An aspartate at the end of a run of four acidic residues is the most distinctive feature of this site on the ferredoxin subunit of bacterial 3-phenylpropionate/trans-cinnamate dioxygenase. The binder is a 125-residue nanobody, numbered sequentially rather than by an antibody scheme. All structures and outcomes are computed, and none has experimental support.

Target sequence: MTDWIDTVAFDEIDDEDVVRFDHAGRTFAIYRVDDEVYASDGLCTHEHVHLCDGLVMGHVIECPKHNGRFDVRDGRPLGAPVCEKLRTYPARVEGGRVLIEI

Starting nanobody: QVQLVESGGGSVQAGGSLRLSCVASGDTSSIVAMGWFRQAPGKEREGVAALRTFTGKTYYADSVKGRFTVSLDNAKNTVYLQMNSLKPEDTALYYCAAAEVRYGSLLRVSSYDYWGQGTQVTVSA

Predicted starting complex, target first:
């Protein structure tokens, strides 16, 4: 059983961009690509740096320190140096707000 | 702690240009974004332009796109706002801001931890 939680206004995330969201001692990254939203754990699996400080290019998030890349849709690693999948969470826009299911 | 000092404000006729500067000092190593805001009399402070210090990505309010350019000189810890084609509605007190964590839009006041004193820009018709 999981809950949908309210995170951030959709309009507060620019296109092809990412913001940080913290909840209950956990940190998450919330992405916007076109009119779609995605969510993942907030820390890169290779290094424990915040993905919200990285670069979004299409559906790819690039980690700020070591340029590891993941697909934001499913968290799959897109080559070295990262090899461990990034955990993702269902996300949707409702009433102008981004909700994620954790 | 981070201190921000703006300069470059002044009076100019419509159609003119100004370049604002903001020098950051103190413990700047944790700053992830810097931005420019403005507040006209009787109005709320609004975001104008911002940039991410790590990636260089820039953000602009719709009202200034194509006219204003934000940039960063890392060597001088200085962020600039080049304002071209100025209009009377650009008249405001302009503030520099810096953020340690990115929680939301970089054009929202609530995203920023440190603020300068402001520099006045006045654009006459």
């Amino acid at each position: 059983m999981t809950d949908w939680i309210d995170t951030v206004a959709f309009d507060e995330i620019d296109d092809e961009d990412v913001v940080r969201f913290d909840h209950a001692g956990r940190t998450f990254a919330i992405y916007r690509v076109d009119d779609e939203v995605y969510a993942s754990d907030g820390l890169c699996t290779h290094e424990h740096v915040h993905l919200c400080d990285g670069l979004v290019m299409g559906h790819v998030i690039e980690c700020p320190k070591h340029n590891g890349r993941f697909d934001v849709r499913d968290g799959r690693p897109l080559g070295a140096p990262v090899c461990e999948k990034l955990r993702t969470y269902p996300a949707r826009v409702e009433g102008g707000r981004v909700l994620i299911e954790i | 702690q981070v201190q921000l000092v703006e300069s470059g404000g002044g009076s100019v006729q419509a159609g003119g240009s100004l370049r604002l500067s903001c020098v950051a000092s103190g413990d700047t190593s944790s700053i992830v974004a810097m931005g420019w805001f403005r507040q006209a009399p009787g109005k709320e402070r609004e975001g104008v332009a911002a940039l991410r210090t790590f990636t260089g990505k820039t953000y602009y309010a719709d009202s200034v796109k194509g006219r204003f350019t934000v940039s960063l000189d890392n060597a001088k810890n200085t962020v600039y706002l080049q304002m071209n084609s100025l209009k009377p509605e650009d008249t405001a007190l302009y503030y520099c801001a810096a953020a340690e964590v990115r929680y939301g839009s970089l054009l929202r006041v609530s995203s920023y931890d440190y603020w300068g004193q402001g520099t006045q820009v006045t654009v006459s018709a």

That aspartate is target Asp17, which initially meets binder Arg52, Lys57 and Tyr59 in CDR2 and Arg102 in CDR3. CDR3 also follows the target strand from Val18 to Asp22 and reaches target Glu12, while CDR1 touches target Asp53. Each step is compared with the working design, the best so far.

## Step 1: position 102

In the presence of p.Arg102His, predicted binding appears enhanced. This CDR3 residue gives up its salt bridges to target Asp14 and Asp17 but keeps its hydrogen bonds to the backbone of target Val18 and Arg20 and its contact with Val19. The contacts do not explain the gain, though they suggest that a compact, largely neutral ring can serve here without charge pairing. His102 enters the working design.

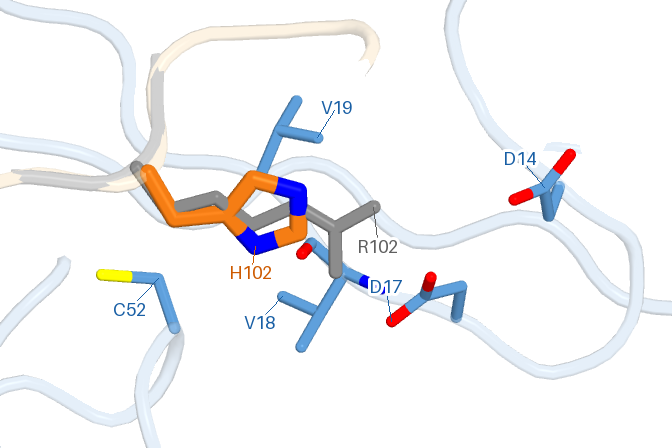
The p.Arg102His substitution near target Asp14, Asp17, Val18 and Val19, with the old side chain gray, the new one orange and target residues blue. Only one of the repeated predictions is pictured each time, with dashes for its possible hydrogen bonds; the description keeps to bonds found in a majority of the models.

## Step 2: position 55

With p.Thr55Ser in place, the target is predicted to be engaged less well. Binder Thr55, in CDR2, rests against target Gly54 and Leu55, whereas serine only grazes the leucine. The missing methyl group probably supplies useful nonpolar contact, and threonine stays.

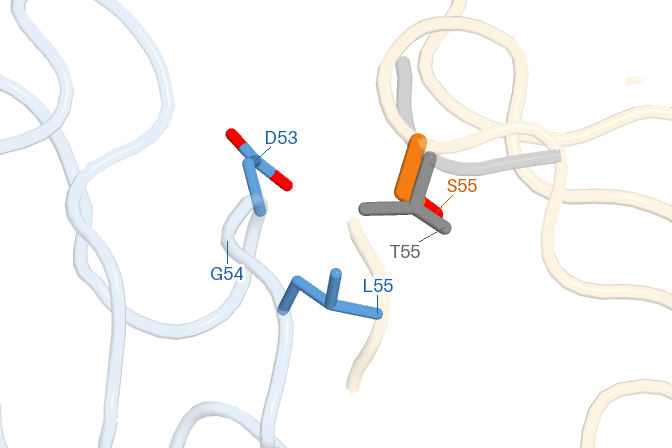
The p.Thr55Ser substitution beside target Gly54 and Leu55.

## Step 3: positions 32 and 102

Predicted affinity for the variant with p.Val32Thr and p.His102Gly falls sharply, and the complex cannot be modelled reliably. In the working design, CDR1 Val32 touches target Asp53 and His102 lies along the target strand. Glycine may loosen CDR3 where it pairs with that strand, but the two effects cannot be separated. Neither substitution is kept.

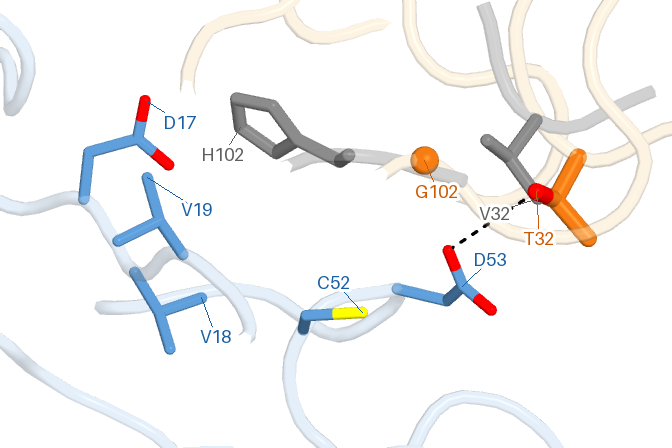
The p.His102Gly and p.Val32Thr substitutions with target Val18, Val19 and Asp53.

## Step 4: positions 101, 102, 103 and 108

In silico, combining p.Val101Tyr, p.His102Leu, p.Tyr103His and p.Arg108Asn in CDR3 lowers affinity. Tyr101 meets target Arg20 as valine does. Leu102 keeps the main-chain bond to Arg20 but loses target Val18 and Val19, and His103 bonds to the Arg20 backbone instead of target Asp22. Asn108 replaces a salt bridge to target Glu12 with a neutral hydrogen bond.

Elsewhere, binder Arg52 gains a bond to the target Val18 backbone and binder Lys57 loses its packing against Asp17. The losses plausibly outweigh the gains, and the variant is dropped.

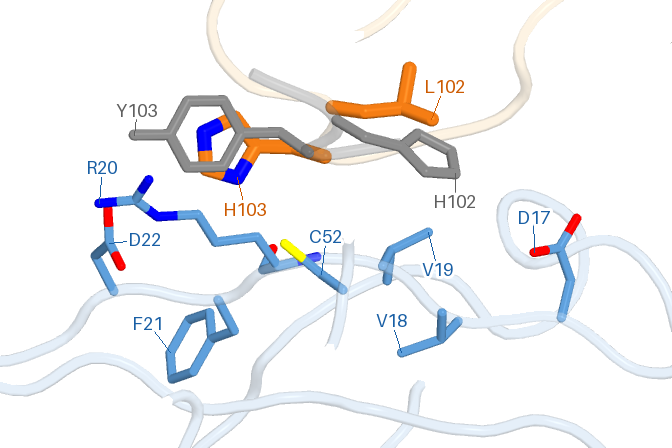
The p.Tyr103His and p.His102Leu substitutions along target Val18, Val19, Arg20 and Asp22.

## Step 5: positions 57 and 102 to 104

In the presence of p.Lys57Arg, p.His102Arg, p.Tyr103Thr and p.Gly104Ala, predicted binding appears greatly diminished, and no dependable placement emerges. The set alters a CDR2 contact with target Asp15 to Asp17, reverses step 1, removes the tyrosine that reaches target Arg20 and Asp22, and enlarges a glycine near target Glu12 and Val19. No single cause can be assigned, and the working design stands.

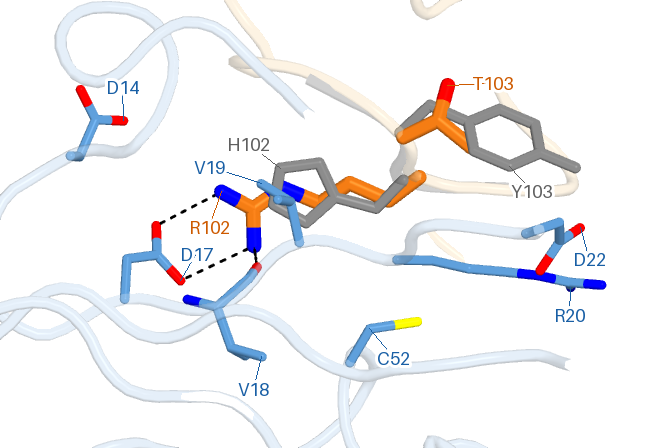
The p.His102Arg and p.Tyr103Thr substitutions near target Asp17, Val18, Arg20 and Asp22.

## Step 6: positions 32 and 105

With p.Val32Leu and p.Ser105Ala in place, modelled engagement is weaker. Leu32 still touches target Asp53, and CDR3 Ala105 keeps contact with target Glu12 while adding a main-chain hydrogen bond to it. Binder Lys57 loses its packing against target Asp17, but these small shifts do not clearly explain the decline. Both substitutions are set aside.

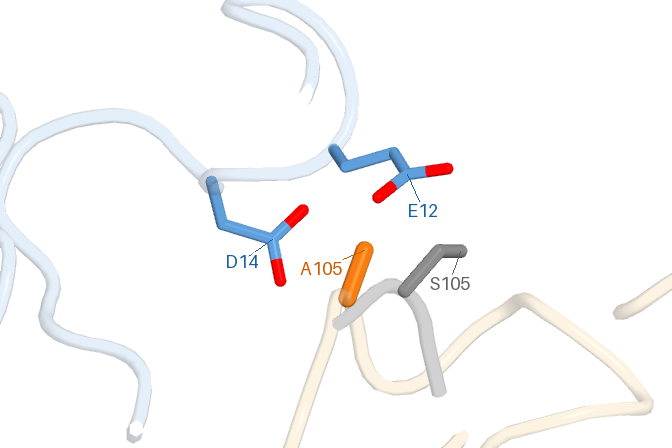
The p.Ser105Ala substitution near target Glu12 and Asp14.

## Step 7: positions 52 and 57

Predicted affinity for the variant with p.Arg52Lys and p.Lys57Arg goes up. In the working design, binder Arg52 forms salt bridges with target Asp17 and Asp53; Lys52 keeps only the hydrogen bond to the target Cys52 backbone. Binder Arg57 retains the lysine's bonds to the backbone of target Asp15 and Glu16 and adds a salt bridge to Asp17.

Charge pairing with Asp17 thus moves across CDR2 to a guanidinium group, which is well suited to serving several acceptors at once. The gain belongs to the pair, and both are carried forward.

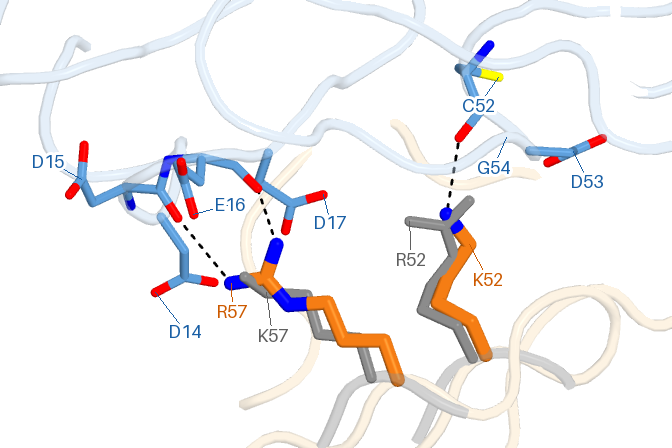
The p.Lys57Arg and p.Arg52Lys substitutions with target Asp15, Glu16, Asp17, Cys52 and Asp53.

## Step 8: position 30

In silico, the p.Ser30Gly variant's affinity is about on par with the working design. Neither residue at this CDR1 position contacts the target steadily, which fits the outcome, although binder Phe54 picks up a contact with target Pro64. Serine is retained.

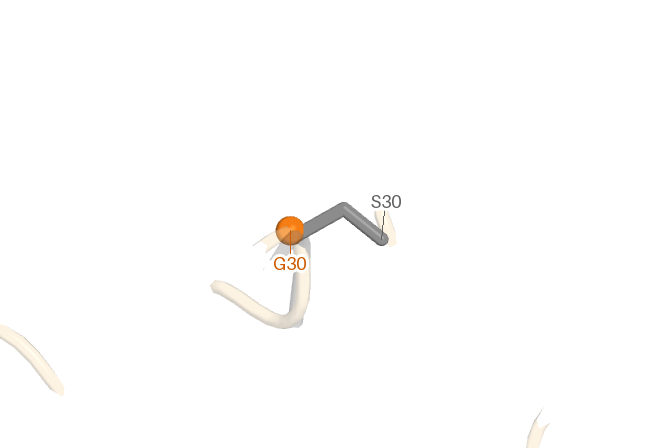
The p.Ser30Gly substitution, with no target residue close enough to be drawn.

## Step 9: positions 102 to 105

In the presence of p.His102Ile, p.Tyr103Glu, p.Gly104Gln and p.Ser105Tyr, predicted binding appears much diminished, and the model settles on no credible complex. The replaced CDR3 segment normally bonds to target Glu12, Val18, Arg20 and Asp22. A glutamate near Asp22 could be repelled and the larger residues could crowd the loop, but both ideas are conjecture. The set is discarded.

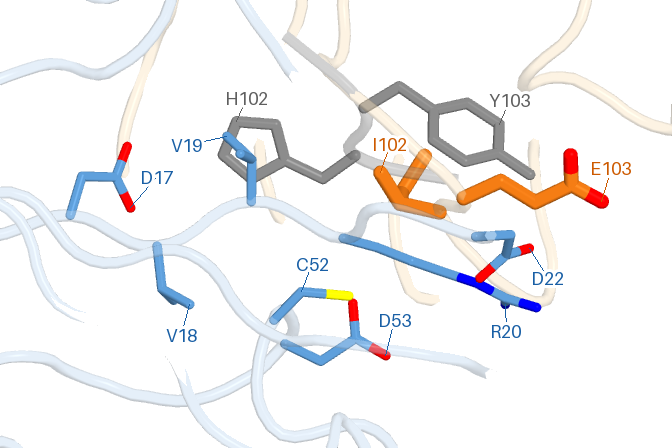
The p.His102Ile and p.Tyr103Glu substitutions along target Val18, Val19, Arg20 and Asp22.

## Step 10: positions 54 and 112

With p.Phe54Leu and p.Tyr112Trp in place, the target is predicted to be engaged far less well. Binder residue 54, in CDR2, shifts from target Asp53 to Pro64, while CDR3 residue 112 has no steady contact before or after. Binder Lys52 gains a salt bridge to target Asp17, but binder Tyr59 loses target Asp14, and His102 loses target Val18 and Val19. These distant losses suggest that this particular variant sits differently on the target. It is not adopted.

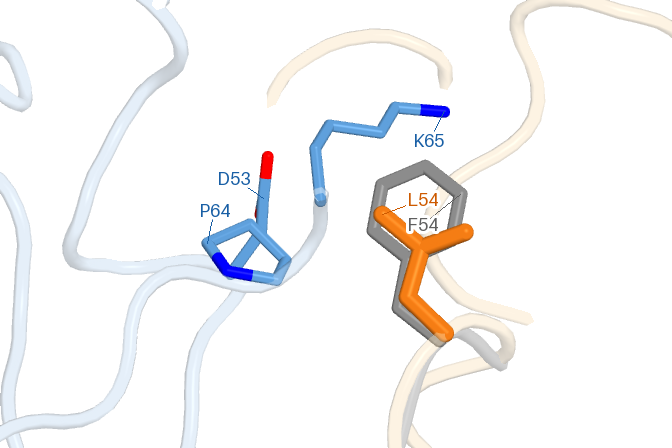
The p.Phe54Leu substitution near target Asp53, Pro64 and Lys65.

## Step 11: positions 55, 57, 59 and 103

Predicted affinity drops steeply for the variant with p.Thr55Leu, p.Arg57Lys, p.Tyr59Asp and p.Tyr103Trp, whose position on the target is left uncertain. All four replaced residues make contacts: Thr55 with target Gly54 and Leu55, Arg57 and Tyr59 with target Asp17, and Tyr103 with target Arg20 and Asp22. Asp59 would bring negative charge toward target Asp14 and Asp17, a plausible but unisolated liability. None is kept.

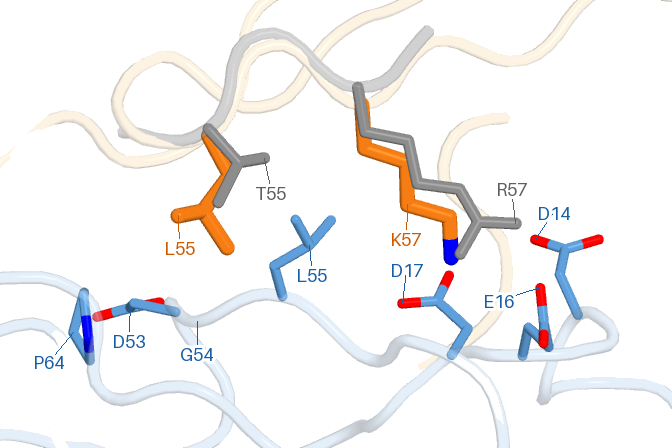
The p.Arg57Lys and p.Thr55Leu substitutions, laid onto the earlier design's pose, near target Glu16, Asp17, Gly54 and Leu55.

## Step 12: positions 32, 103, 105 and 108

In silico, affinity declines with p.Val32Asn, p.Tyr103Lys, p.Ser105Arg and p.Arg108Lys. Asn32 hydrogen-bonds to target Asp53, Arg105 adds a salt bridge to target Asp14, Lys108 preserves the bridge to target Glu12, and binder Lys52 gains a bond to the target Gly54 backbone. However, residue 105 bonds less extensively to Glu12, and Lys103 only brushes target Val19 and Arg20, losing Asp22. Added positive charge apparently does not offset these losses, and the working design is unchanged.

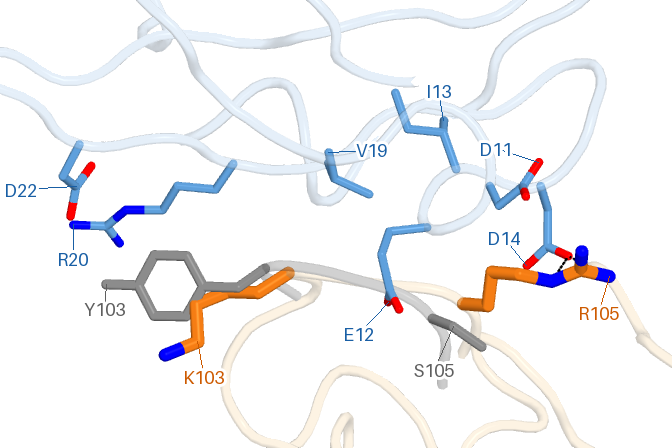
The p.Ser105Arg and p.Tyr103Lys substitutions near target Glu12, Asp14, Arg20 and Asp22.

## Step 13: position 57

In the presence of p.Arg57His, predicted binding appears diminished. Histidine touches target Leu55 and gives up the contacts with target Asp15, Glu16 and Asp17, probably because it is too short and mostly uncharged. Binder Lys52 gains a salt bridge to Asp17 and a bond to the target Gly54 backbone, which seem not to compensate. Arg57 stays.

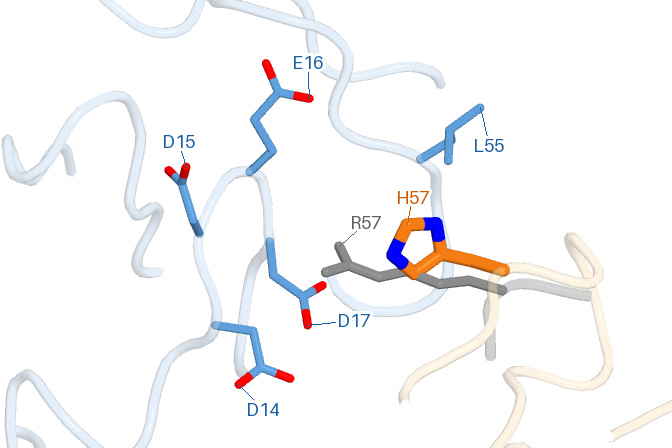
The p.Arg57His substitution with target Asp15, Glu16, Asp17 and Leu55.

## Step 14: positions 30 and 54

With p.Ser30Gly and p.Phe54Leu in place, modelled engagement roughly matches the working design. Gly30 has no steady contact, while binder Leu54 keeps the phenylalanine's contact with target Asp53 and also reaches target Pro64. Since Gly30 alone is about neutral, leucine appears tolerated and is unlikely to be the sole cause of the decline in step 10. The pair is not carried forward.

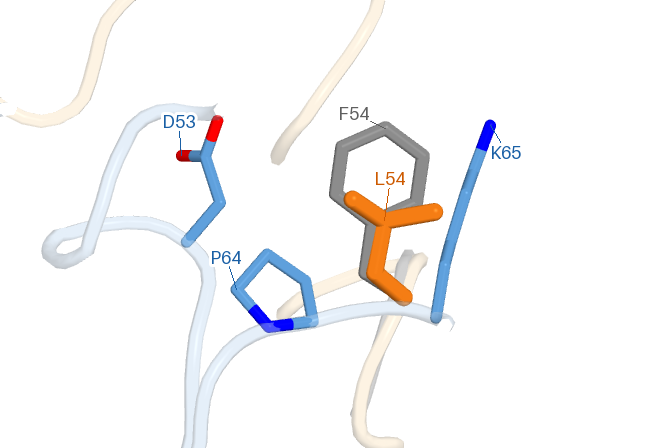
The p.Phe54Leu substitution beside target Asp53 and Pro64.

## Step 15: positions 54, 99, 111 and 112

Predicted affinity for the variant with p.Phe54Leu, p.Ala99Leu, p.Ser111Asn and p.Tyr112Trp goes up. Leu54 again spans target Asp53 and Pro64, and the amide-bearing Asn111 hydrogen-bonds to target Glu12, where serine has no steady contact. CDR3 residues 99 and 112 remain off the interface and may affect loop shape.

Leu54 and Trp112 fare poorly together in step 10, so the difference presumably involves Leu99, Asn111 or both. All four enter the working design.

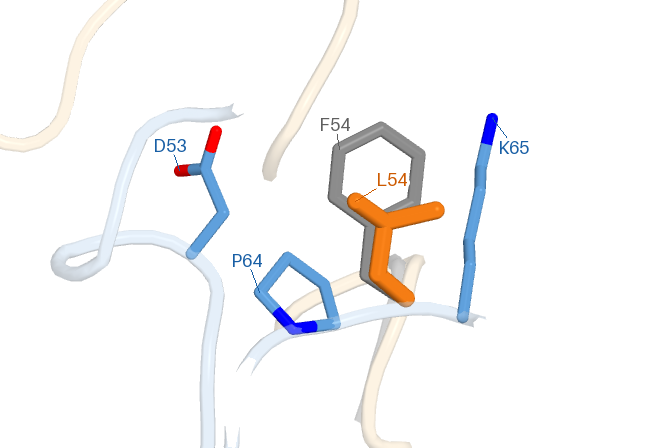
The p.Phe54Leu substitution with target Asp53, Pro64 and Lys65.

## Step 16: positions 55 and 104

In silico, p.Thr55Val with p.Gly104Leu leaves affinity about level. Binder Val55 keeps target Gly54 and Leu55 and adds Pro64, consistent with a preference for a branched side chain over serine. Leu104 lies against target Glu12, which glycine only skims.

Binder Lys52 gains bonds to target Asp17 and Gly54, and Ser105 gains one to target Asp14, but Ser105 and Asn111 each lose a hydrogen bond to Glu12. The changes may cancel, and neither substitution is kept.

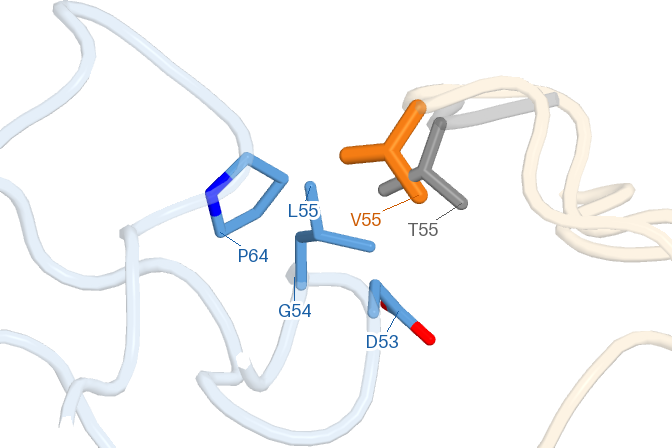
The p.Thr55Val substitution near target Gly54, Leu55 and Pro64.

## The resulting design

The best design overall comes from step 15 and carries p.Arg52Lys, p.Phe54Leu, p.Lys57Arg, p.Ala99Leu, p.Arg102His, p.Ser111Asn and p.Tyr112Trp. Its interface is modelled with confidence, and its predicted binding is far better than that of the starting nanobody.

Final nanobody: QVQLVESGGGSVQAGGSLRLSCVASGDTSSIVAMGWFRQAPGKEREGVAALKTLTGRTYYADSVKGRFTVSLDNAKNTVYLQMNSLKPEDTALYYCAALEVHYGSLLRVSNWDYWGQGTQVTVSA

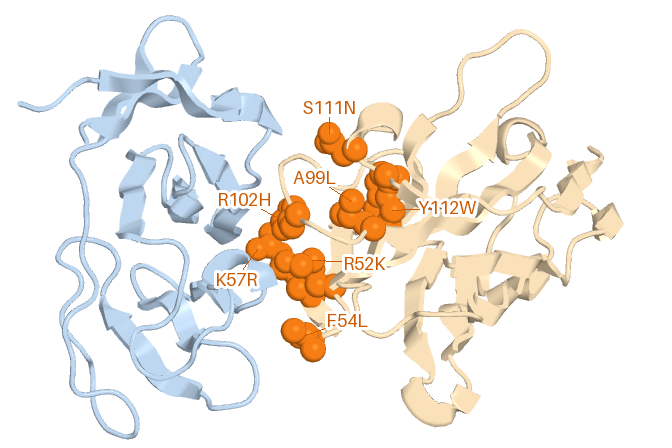
The whole final complex, with the target pale blue, the binder pale orange and side chains that differ from the start as orange spheres.

At the target's acidic run, the predictions favor a long, positive side chain at binder position 57, best as arginine accompanied by Lys52, with Tyr59 bonding to target Asp17. Along the target strand, they favor histidine over arginine at binder position 102, flanked by Val101 and by Tyr103, which reaches both target Arg20 and Asp22. Target Glu12 is served by binder Ser105, the positive Arg108 and the polar Asn111. Around target Asp53, Gly54, Leu55 and Pro64, modest nonpolar contacts suit the binder: valine at 32, leucine or phenylalanine at 54, and threonine or valine at 55.

The predictions disfavor serine at binder position 55 and histidine at 57. Every variant that replaces Val32, His102 or Tyr103 also fares worse, as do both that introduce an acidic residue, though always alongside other substitutions. Extra salt bridges are no guarantee of better predicted binding on this acidic surface, especially when they come at the expense of contacts along the strand.